The starting design is a 67-residue minibinder that lays one strand along the edge of a sheet in its target, a YezG family immunity protein from Pedobacter. The binding changes described here, like the structures behind them, are computed predictions rather than laboratory observations.

Target sequence: MDIINNLIEEIGQTVFDNVPVDDWSKILLEASVLSTYVELTVTYYVEEKIGKSFDPNYENAPEEKEVDNLLIQLRNEMYKLSPGKGAWYNVEMIVAESGDFEIKYDYDNRPNFEMEPEDDEFVIDNEEFPRDAEATPAWLKEILNK

Starting binder: MTFEIRAKLIPRLLKAIRKLDPDLDMKRWKIGNGYTILISRDEDDPSIYIIEIRSKDGEEIIEVEAQ

Modelled complex:
């Protein structure tokens, strides 16, 4: 639990620190994550204006401190708490200008990748993060049975 | 190995670019075997996407027209 909270706080702090403008009102992090495949977009908003995406990472960040890898680590640690449930596929984090944040995980919906991974990526992920049959959604069962 | 991934990966990236939100400035991928991909818009010419591919063997930068 402490390591999970620390990872969440590190992700939130990283995106907060690296917003390229001072007058932002909201940050939205959206990611789809498999064991070896991550798609990440981080967007800031200035009031009611259209959001703009940005690179959330510190300049010259070591690879293990990049937000992509922090998300993989977070997913790994959360899996250990409830393995039968599986590992989540999608995450959304909202950071307010106060520094407060909320985070939501999606365990069941097929991730909507812009660049779709091959089915093997899902098979590999399920081998590393198996889940109970009753927690395995139909779209995943179809991939696994091929 | 690096050549084969570039040959297969670049067409997928170009296809994905056509589906990107026109207001999207940056998107990141981390793909197996340690590849990191960053797509962004050129600072001076928004009609150009910049694709940076990073691996253990180095970095490669590709410019692609946004249309």
């Amino acid at each position: 639990m402490d390591i999970i909270n620390n990872l969440i706080e590190e992700i939130g702090q990283t995106v907060f620190d690296n917003v390229p403008v001072d007058d932002w009102s909201k940050i939205l992090l959206e990611a789809s994550v498999l064991s070896t495949y991550v798609e990440l977009t981080v967007t800031y908003y200035v009031e009611e204006k259209i959001g703009k995406s940005f690179d959330p990472n510190y300049e010259n960040a070591p690879e293990e401190k990049e937000v992509d890898n922090l998300l993989i680590q977070l997913r790994n640690e959360m899996y250990k708490l409830s393995p039968g449930k599986g590992a989540w596929y999608n995450v959304e984090m909202i950071v307010a200008e106060s520094g407060d944040f909320e985070i939501k995980y999606d365990y069941d919906n097929r991730p909507n990748f812009e660049m779709e991974p091959e089915d093997d990526e899902f098979v590999i992920d399920n081998e590393e993060f198996p889940r109970d049959a009753e927690a395995t959604p139909a779209w995943l069962k179809e991939i696994l049975n091929k | 190995m690096t050549f084969e991934i570039r040959a297969k990966l670049i067409p997928r990236l170009l296809k994905a670019i056509r589906k990107l939100d026109p207001d999207l400035d940056m998107k990141r991928w981390k793909i197996g075997n340690g590849y990191t991909i960053l797509i962004s818009r050129d600072e001076d010419d928004p009609s150009i996407y910049i694709i940076e591919i990073r691996s253990k063997d180095g970095e490669e930068i590709i410019e692609v027209e946004a249309q």

The binder's first strand and its flanking loops, from Asp25 to Gly32, make backbone hydrogen bonds to the target's Ser53, Leu40, Val38 and Thr36. From that strand, Lys27, Arg28 and Lys30 reach toward acidic target side chains. The binder's first helix lies alongside, with Leu9, Arg12, Leu13 and Ala16 gathered around the target's Met115, which the strand's Trp29 also touches. Each trial mutates the best design so far, called the parent sequence, and is compared with it.

The first trial, Met26Gln, is predicted to bind worse. At the start of the binder's strand, glutamine keeps methionine's contacts with the target's Ser53, Phe54 and Asp55, and adds a hydrogen bond to the Asp55 backbone. That bond may not repay the cost of putting a polar amide on a packing surface. Elsewhere, the binder's Asp25 gains contact with the target's Lys52, while Leu9 and Asp23 lose theirs.

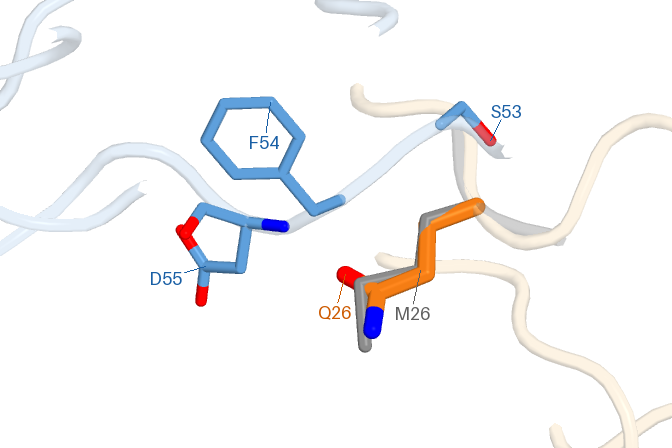
Met26Gln beside the target's Ser53, Phe54 and Asp55, with the old side chain in gray, the new one in orange and target residues in blue. Here and below, any dashes link polar atoms that lie close in one sampled model; some don't hold up in repeat predictions, and the text doesn't count them.

Arg28Lys/Ile31Thr is expected to hurt badly. In the parent sequence, Arg28 forms salt bridges with the target's Asp55, Glu66 and Asp68, and Ile31 rests against its Tyr37. Lysine keeps the charge but lacks arginine's broad hydrogen-bonding head, and threonine offers less nonpolar surface. The variant has no reliable predicted placement, and either mutation could be responsible.

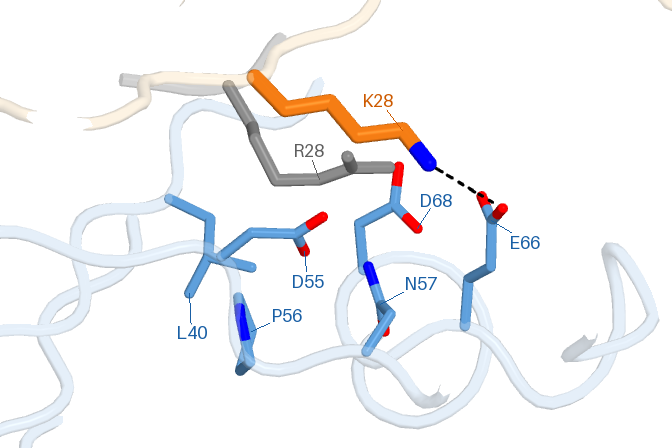
Arg28Lys with the target's Leu40, Asp55, Glu66 and Asp68.

With Ala16Tyr/Arg54Asn, predicted binding stays about the same. Position 16 in the helix trades packing on the target's Met115 for packing and a hydrogen bond with Glu114, while the binder's Leu9 and Arg12 also stop packing against Met115. In the third strand, Asn54 gives up arginine's salt bridge to the target's Glu66. Gains and losses may cancel, so the parent sequence stays.

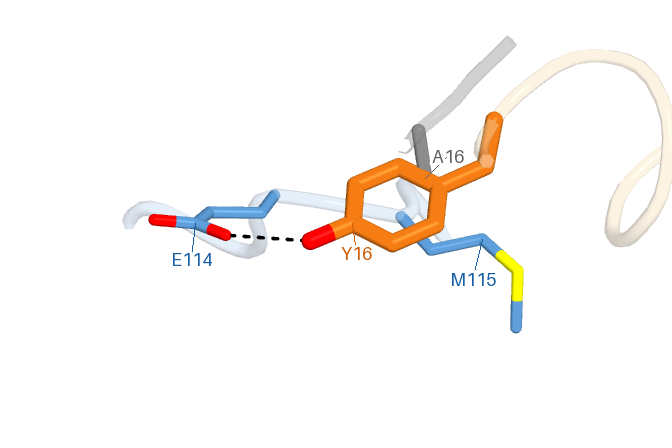
Ala16Tyr near the target's Glu114 and Met115.

Leu13Lys/Lys30Val is predicted to bind far worse. Leu13 normally touches the target's Met115, and Lys30 runs past Val38, Asp68 and Asn69, forming salt bridges with Glu63 and Glu66. The pair puts a charge into a nonpolar patch and takes one away from an acidic region. Both are plausible liabilities, but the variant's position on the target is too uncertain to show new contacts.

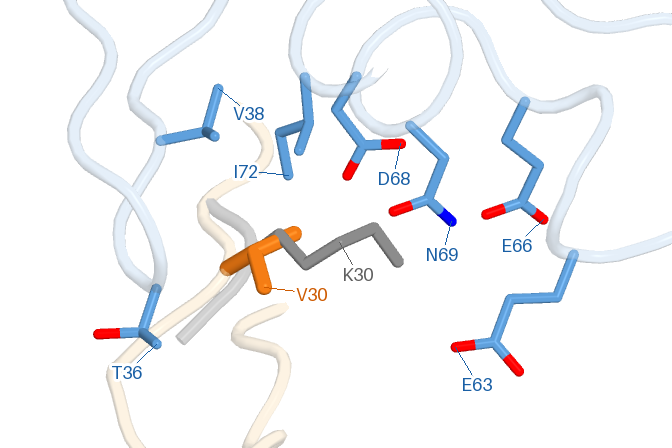
Lys30Val among the target's Val38, Glu63, Glu66, Asp68 and Asn69.

Ile31Gln is expected to hurt. Isoleucine, at the end of the binder's strand, lies against the ring of the target's Tyr37, and with glutamine there no dependable binding arrangement emerges. This single mutation suggests that the ring is better matched by a hydrocarbon side chain than a polar one.

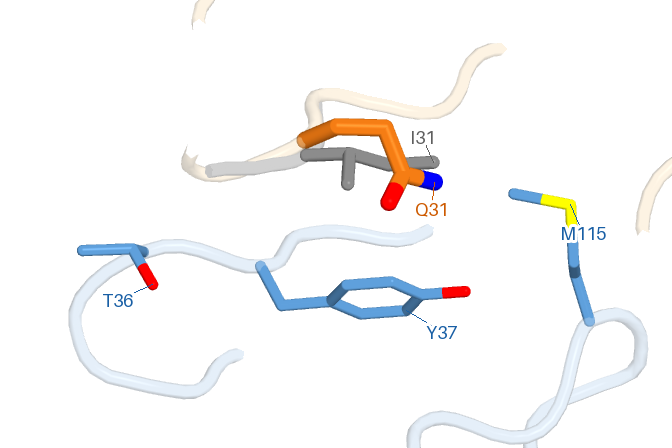
Ile31Gln with the target's Thr36, Tyr37 and Met115.

The prediction for Ala16Ile/Arg28Gln is worse binding. A branched side chain replaces the binder's small alanine beside the target's Met115, and a neutral glutamine cannot make arginine's salt bridges to Asp55, Glu66 and Asp68. The lost charge is a reasonable suspect, although the complex is poorly defined and the two effects cannot be separated.

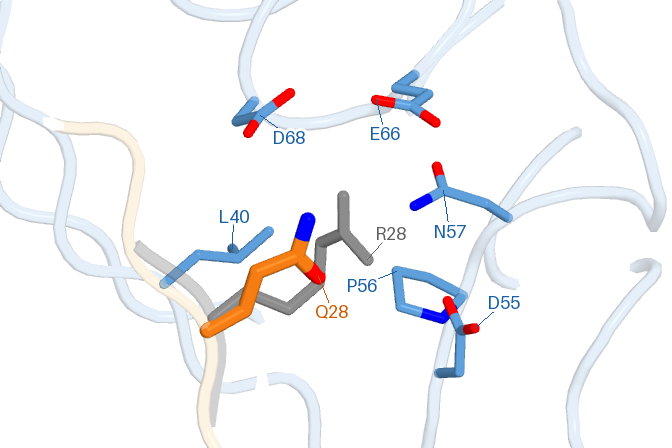
Arg28Gln facing the target's Asp55, Glu66 and Asp68.

Met26Phe is predicted to bind better. Phenylalanine keeps the backbone hydrogen bond to the target's Ser53 and the packing on Phe54 and Asp55, and now lies against Ser53 as well. A broad, rigid ring probably covers this loop better than flexible methionine or polar glutamine. The binder's Leu20 and Arg28 also gain packing on the target's Glu114 and Asp68, respectively, though Trp29 loses touch with Tyr37. This variant becomes the parent sequence.

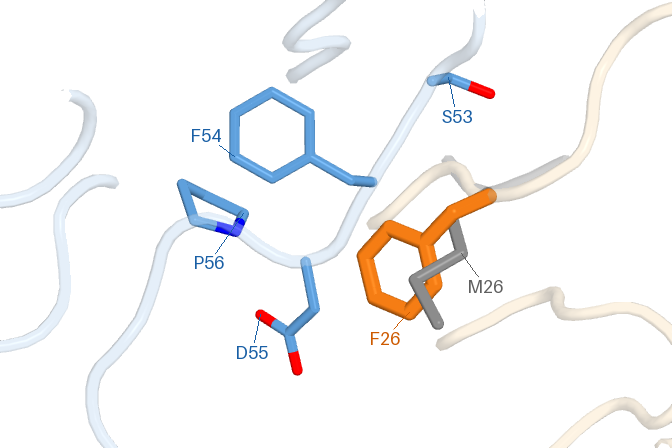
Met26Phe against the target's Ser53, Phe54, Asp55 and Pro56.

Asp23Tyr makes little difference to predicted binding. The aspartate, in the loop after the binder's helix, only grazes the target's Ile50, whereas tyrosine settles against it. A contact this peripheral may be worth little, and the mutation is not kept.

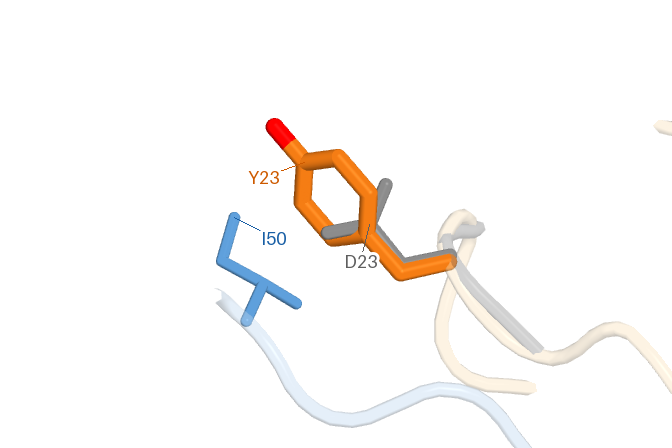
Asp23Tyr next to the target's Ile50.

Ile31Leu/Gly32Ser is expected to help. Leucine maintains isoleucine's contact with the target's Tyr37 and also reaches Met115. Serine preserves glycine's backbone pairing with Thr36, and its hydroxyl adds hydrogen bonds to Thr36 and Glu121. Among the shifts elsewhere, the binder's Lys19 packs against the target's Glu114 and Lys27 forms a salt bridge with it, while Leu9 leaves Met115. Either mutation or both may supply the gain, and both enter the parent sequence.

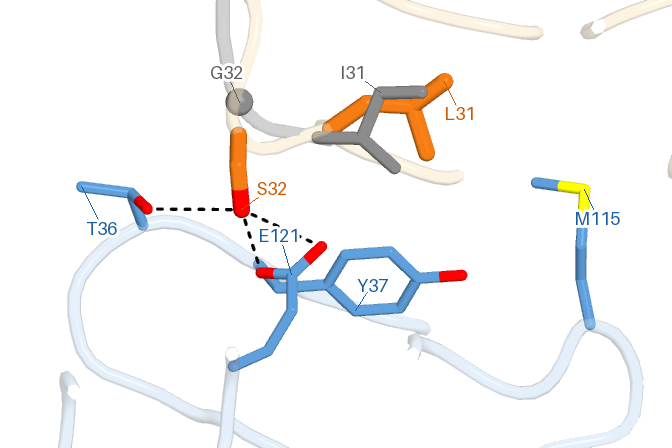
Ile31Leu/Gly32Ser with the target's Thr36, Tyr37, Met115 and Glu121.

Ala16Val/Lys30Leu is predicted to bind much worse. Valine puts a branched side chain, which suits helices less well than alanine, beside the target's Met115. Leucine removes the charge that Lys30 presents to the target's Glu63 and Glu66. No convincing placement is found, so both explanations remain conjecture.

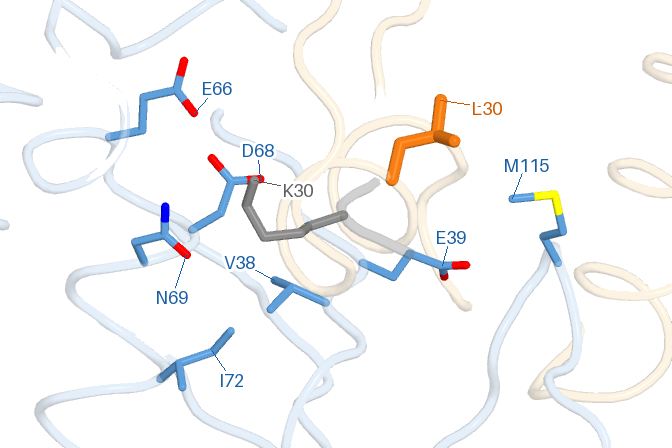
Lys30Leu, laid onto the parent sequence's pose, near the target's Val38, Glu66, Asp68 and Asn69.

Asp25Gln leaves predicted binding essentially unchanged. In the loop leading into the binder's strand, both residues lie against the target's Lys52 and hydrogen bond to Ser53 through their backbone. The negative charge appears dispensable, but glutamine adds nothing and is not carried forward.

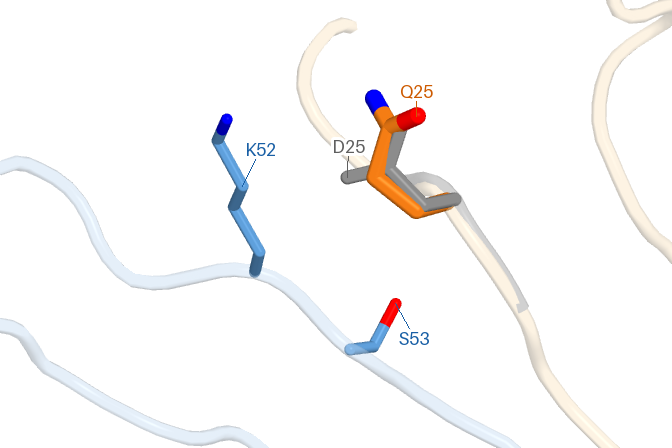
Asp25Gln beside the target's Lys52 and Ser53.

Ala16Asn is expected to hurt a great deal. Asparagine still touches the target's Met115, but one helical turn away, the binder's Lys19 loses its packing and hydrogen bond with Glu114. Size alone is an unlikely cause, since tyrosine was tolerated here alongside Arg54Asn. Asparagine's poor fit in helices, or its polar amide beside methionine, may matter more.

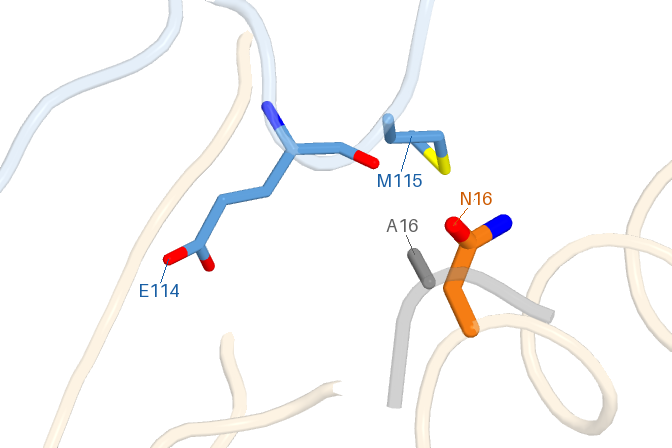
Ala16Asn with the target's Glu114 and Met115.

Leu13Tyr, too, is predicted to bind far worse. Tyrosine keeps leucine's contact with the target's Met115, yet the binder's Arg12 loses its hydrogen bond to Tyr37 and Lys19 lets go of Glu114. Losses on both sides of the mutation suggest that the larger ring disturbs how the helix sits.

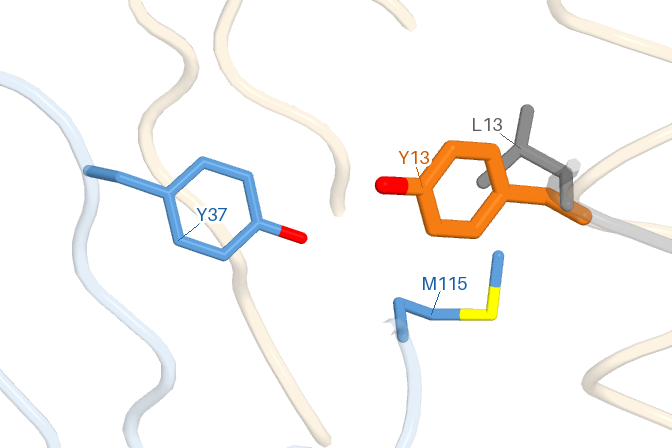
Leu13Tyr near the target's Tyr37 and Met115.

For Phe26Leu/Ser32Phe, the prediction is much worse binding, with no trustworthy structure for the complex. Leucine removes the binder's ring from the target's Ser53, Phe54 and Asp55. At the strand's other end, phenylalanine replaces the small hydroxyl that bonds to Thr36 and Glu121. Both ends may be loosened, though neither mutation is tested alone.

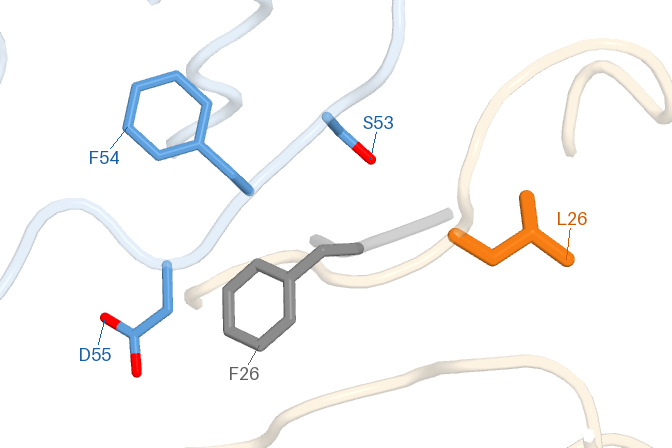
Phe26Leu by the target's Ser53, Phe54 and Asp55.

Asp25Asn/Phe26Thr is expected to hurt. Asparagine retains aspartate's contacts with the target's Lys52 and Ser53, and threonine touches the same residues as phenylalanine while adding a hydrogen bond to the Ser53 backbone. Elsewhere, some packing is gained, but the binder's Lys27 loses its salt bridge to Glu114 and Arg28 its packing on Asp68. The result echoes Met26Gln, hinting that nonpolar coverage at position 26 outweighs an extra hydrogen bond, though the accompanying mutation leaves this unproven.

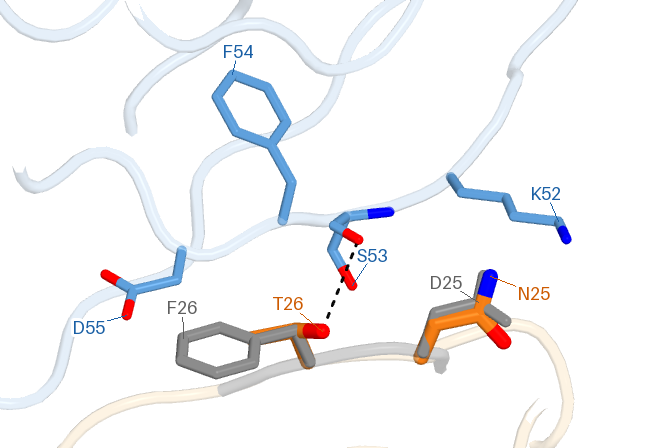
Asp25Asn/Phe26Thr along the target's Lys52, Ser53, Phe54 and Asp55.

Lys30Leu/Leu31Arg is predicted to bind far worse. On the binder's strand, it makes the position facing the target's acidic residues nonpolar, and puts a charge on the one touching Tyr37 and Met115. Each side chain plausibly mismatches its surroundings, but the modelled placement is too doubtful to show how.

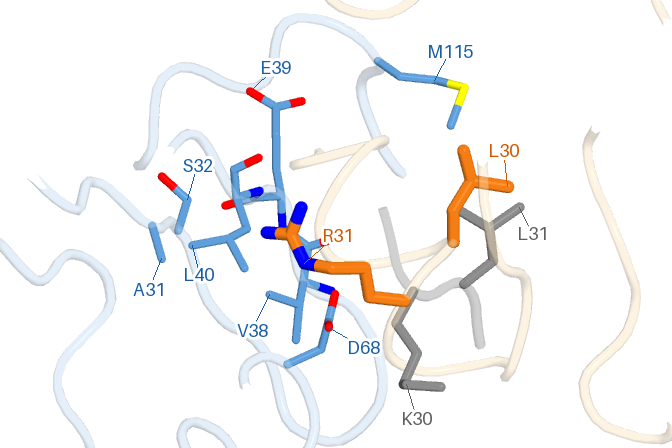
Lys30Leu/Leu31Arg, laid onto the parent sequence's pose, with the target's Val38, Glu39, Asp68 and Met115.

Phe3Glu/Asp25Thr is expected to help. Position 3, early in the binder's helix, has no stable contact with the target before or after. Thr25 keeps the contacts with the target's Lys52 and Ser53 and adds hydrogen bonds to both the backbone and side chain of Ser53. Those bonds offer the visible explanation, although an indirect effect of Glu3 cannot be excluded. Both mutations are kept.

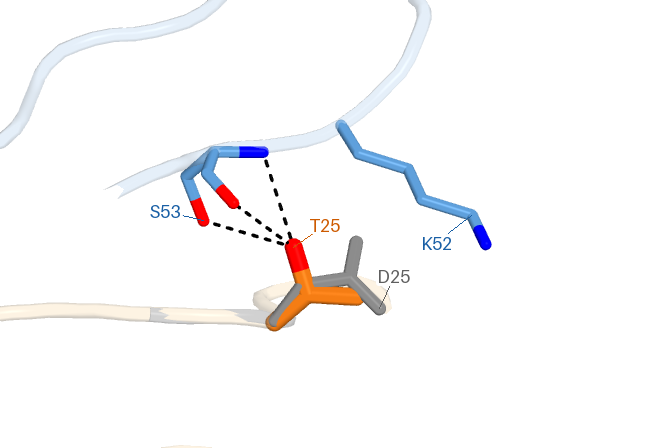
Asp25Thr beside the target's Lys52 and Ser53.

The best design overall therefore carries Phe3Glu/Asp25Thr/Met26Phe/Ile31Leu/Gly32Ser. It is predicted to bind far better than the starting design, and its interface is modelled with confidence.

Final binder: MTEEIRAKLIPRLLKAIRKLDPDLTFKRWKLSNGYTILISRDEDDPSIYIIEIRSKDGEEIIEVEAQ

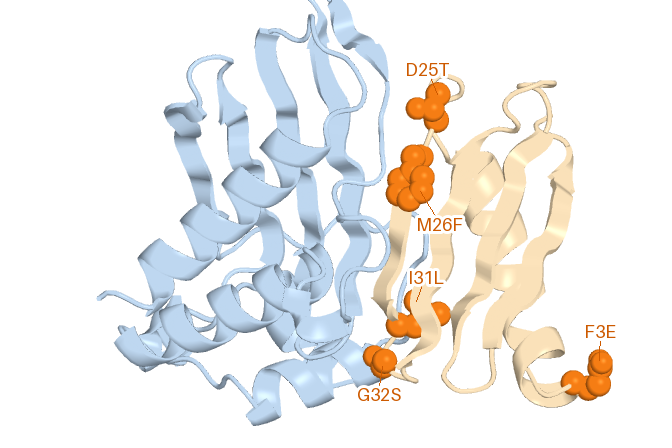
The final complex, with the target in pale blue, the binder in pale orange and side chains that differ from the start as orange spheres.

For this target, the predictions favor a binder strand whose backbone pairs with the target's Thr36, Val38 and Leu40, secured at both ends. At one end they favor an aromatic ring at position 26, across the target's Ser53 to Asp55, with a threonine at 25 bonding to Ser53. At the other they favor leucine at 31 against Tyr37 and serine at 32 reaching Thr36 and Glu121. Only the phenylalanine's benefit is shown in isolation.

Between those ends, the favored designs meet an acidic surface with positive side chains. The binder's Lys27 pairs with the target's Glu39 and Glu114, and Arg28 with Asp55, Glu66 and Asp68. Lys30 lies against Asp68 and Asn69, though its earlier salt bridges are absent from the final model. Every variant replacing Arg28 or Lys30 is predicted to bind worse, always with a second mutation present. Around the target's Met115, the favored arrangement retains the binder's Arg12, Leu13, Ala16 and Trp29.

The predictions argue against polar replacements at binder positions 26 and 31, tyrosine at 13 and asparagine at 16. They also caution against chasing an extra hydrogen bond at the expense of nonpolar packing.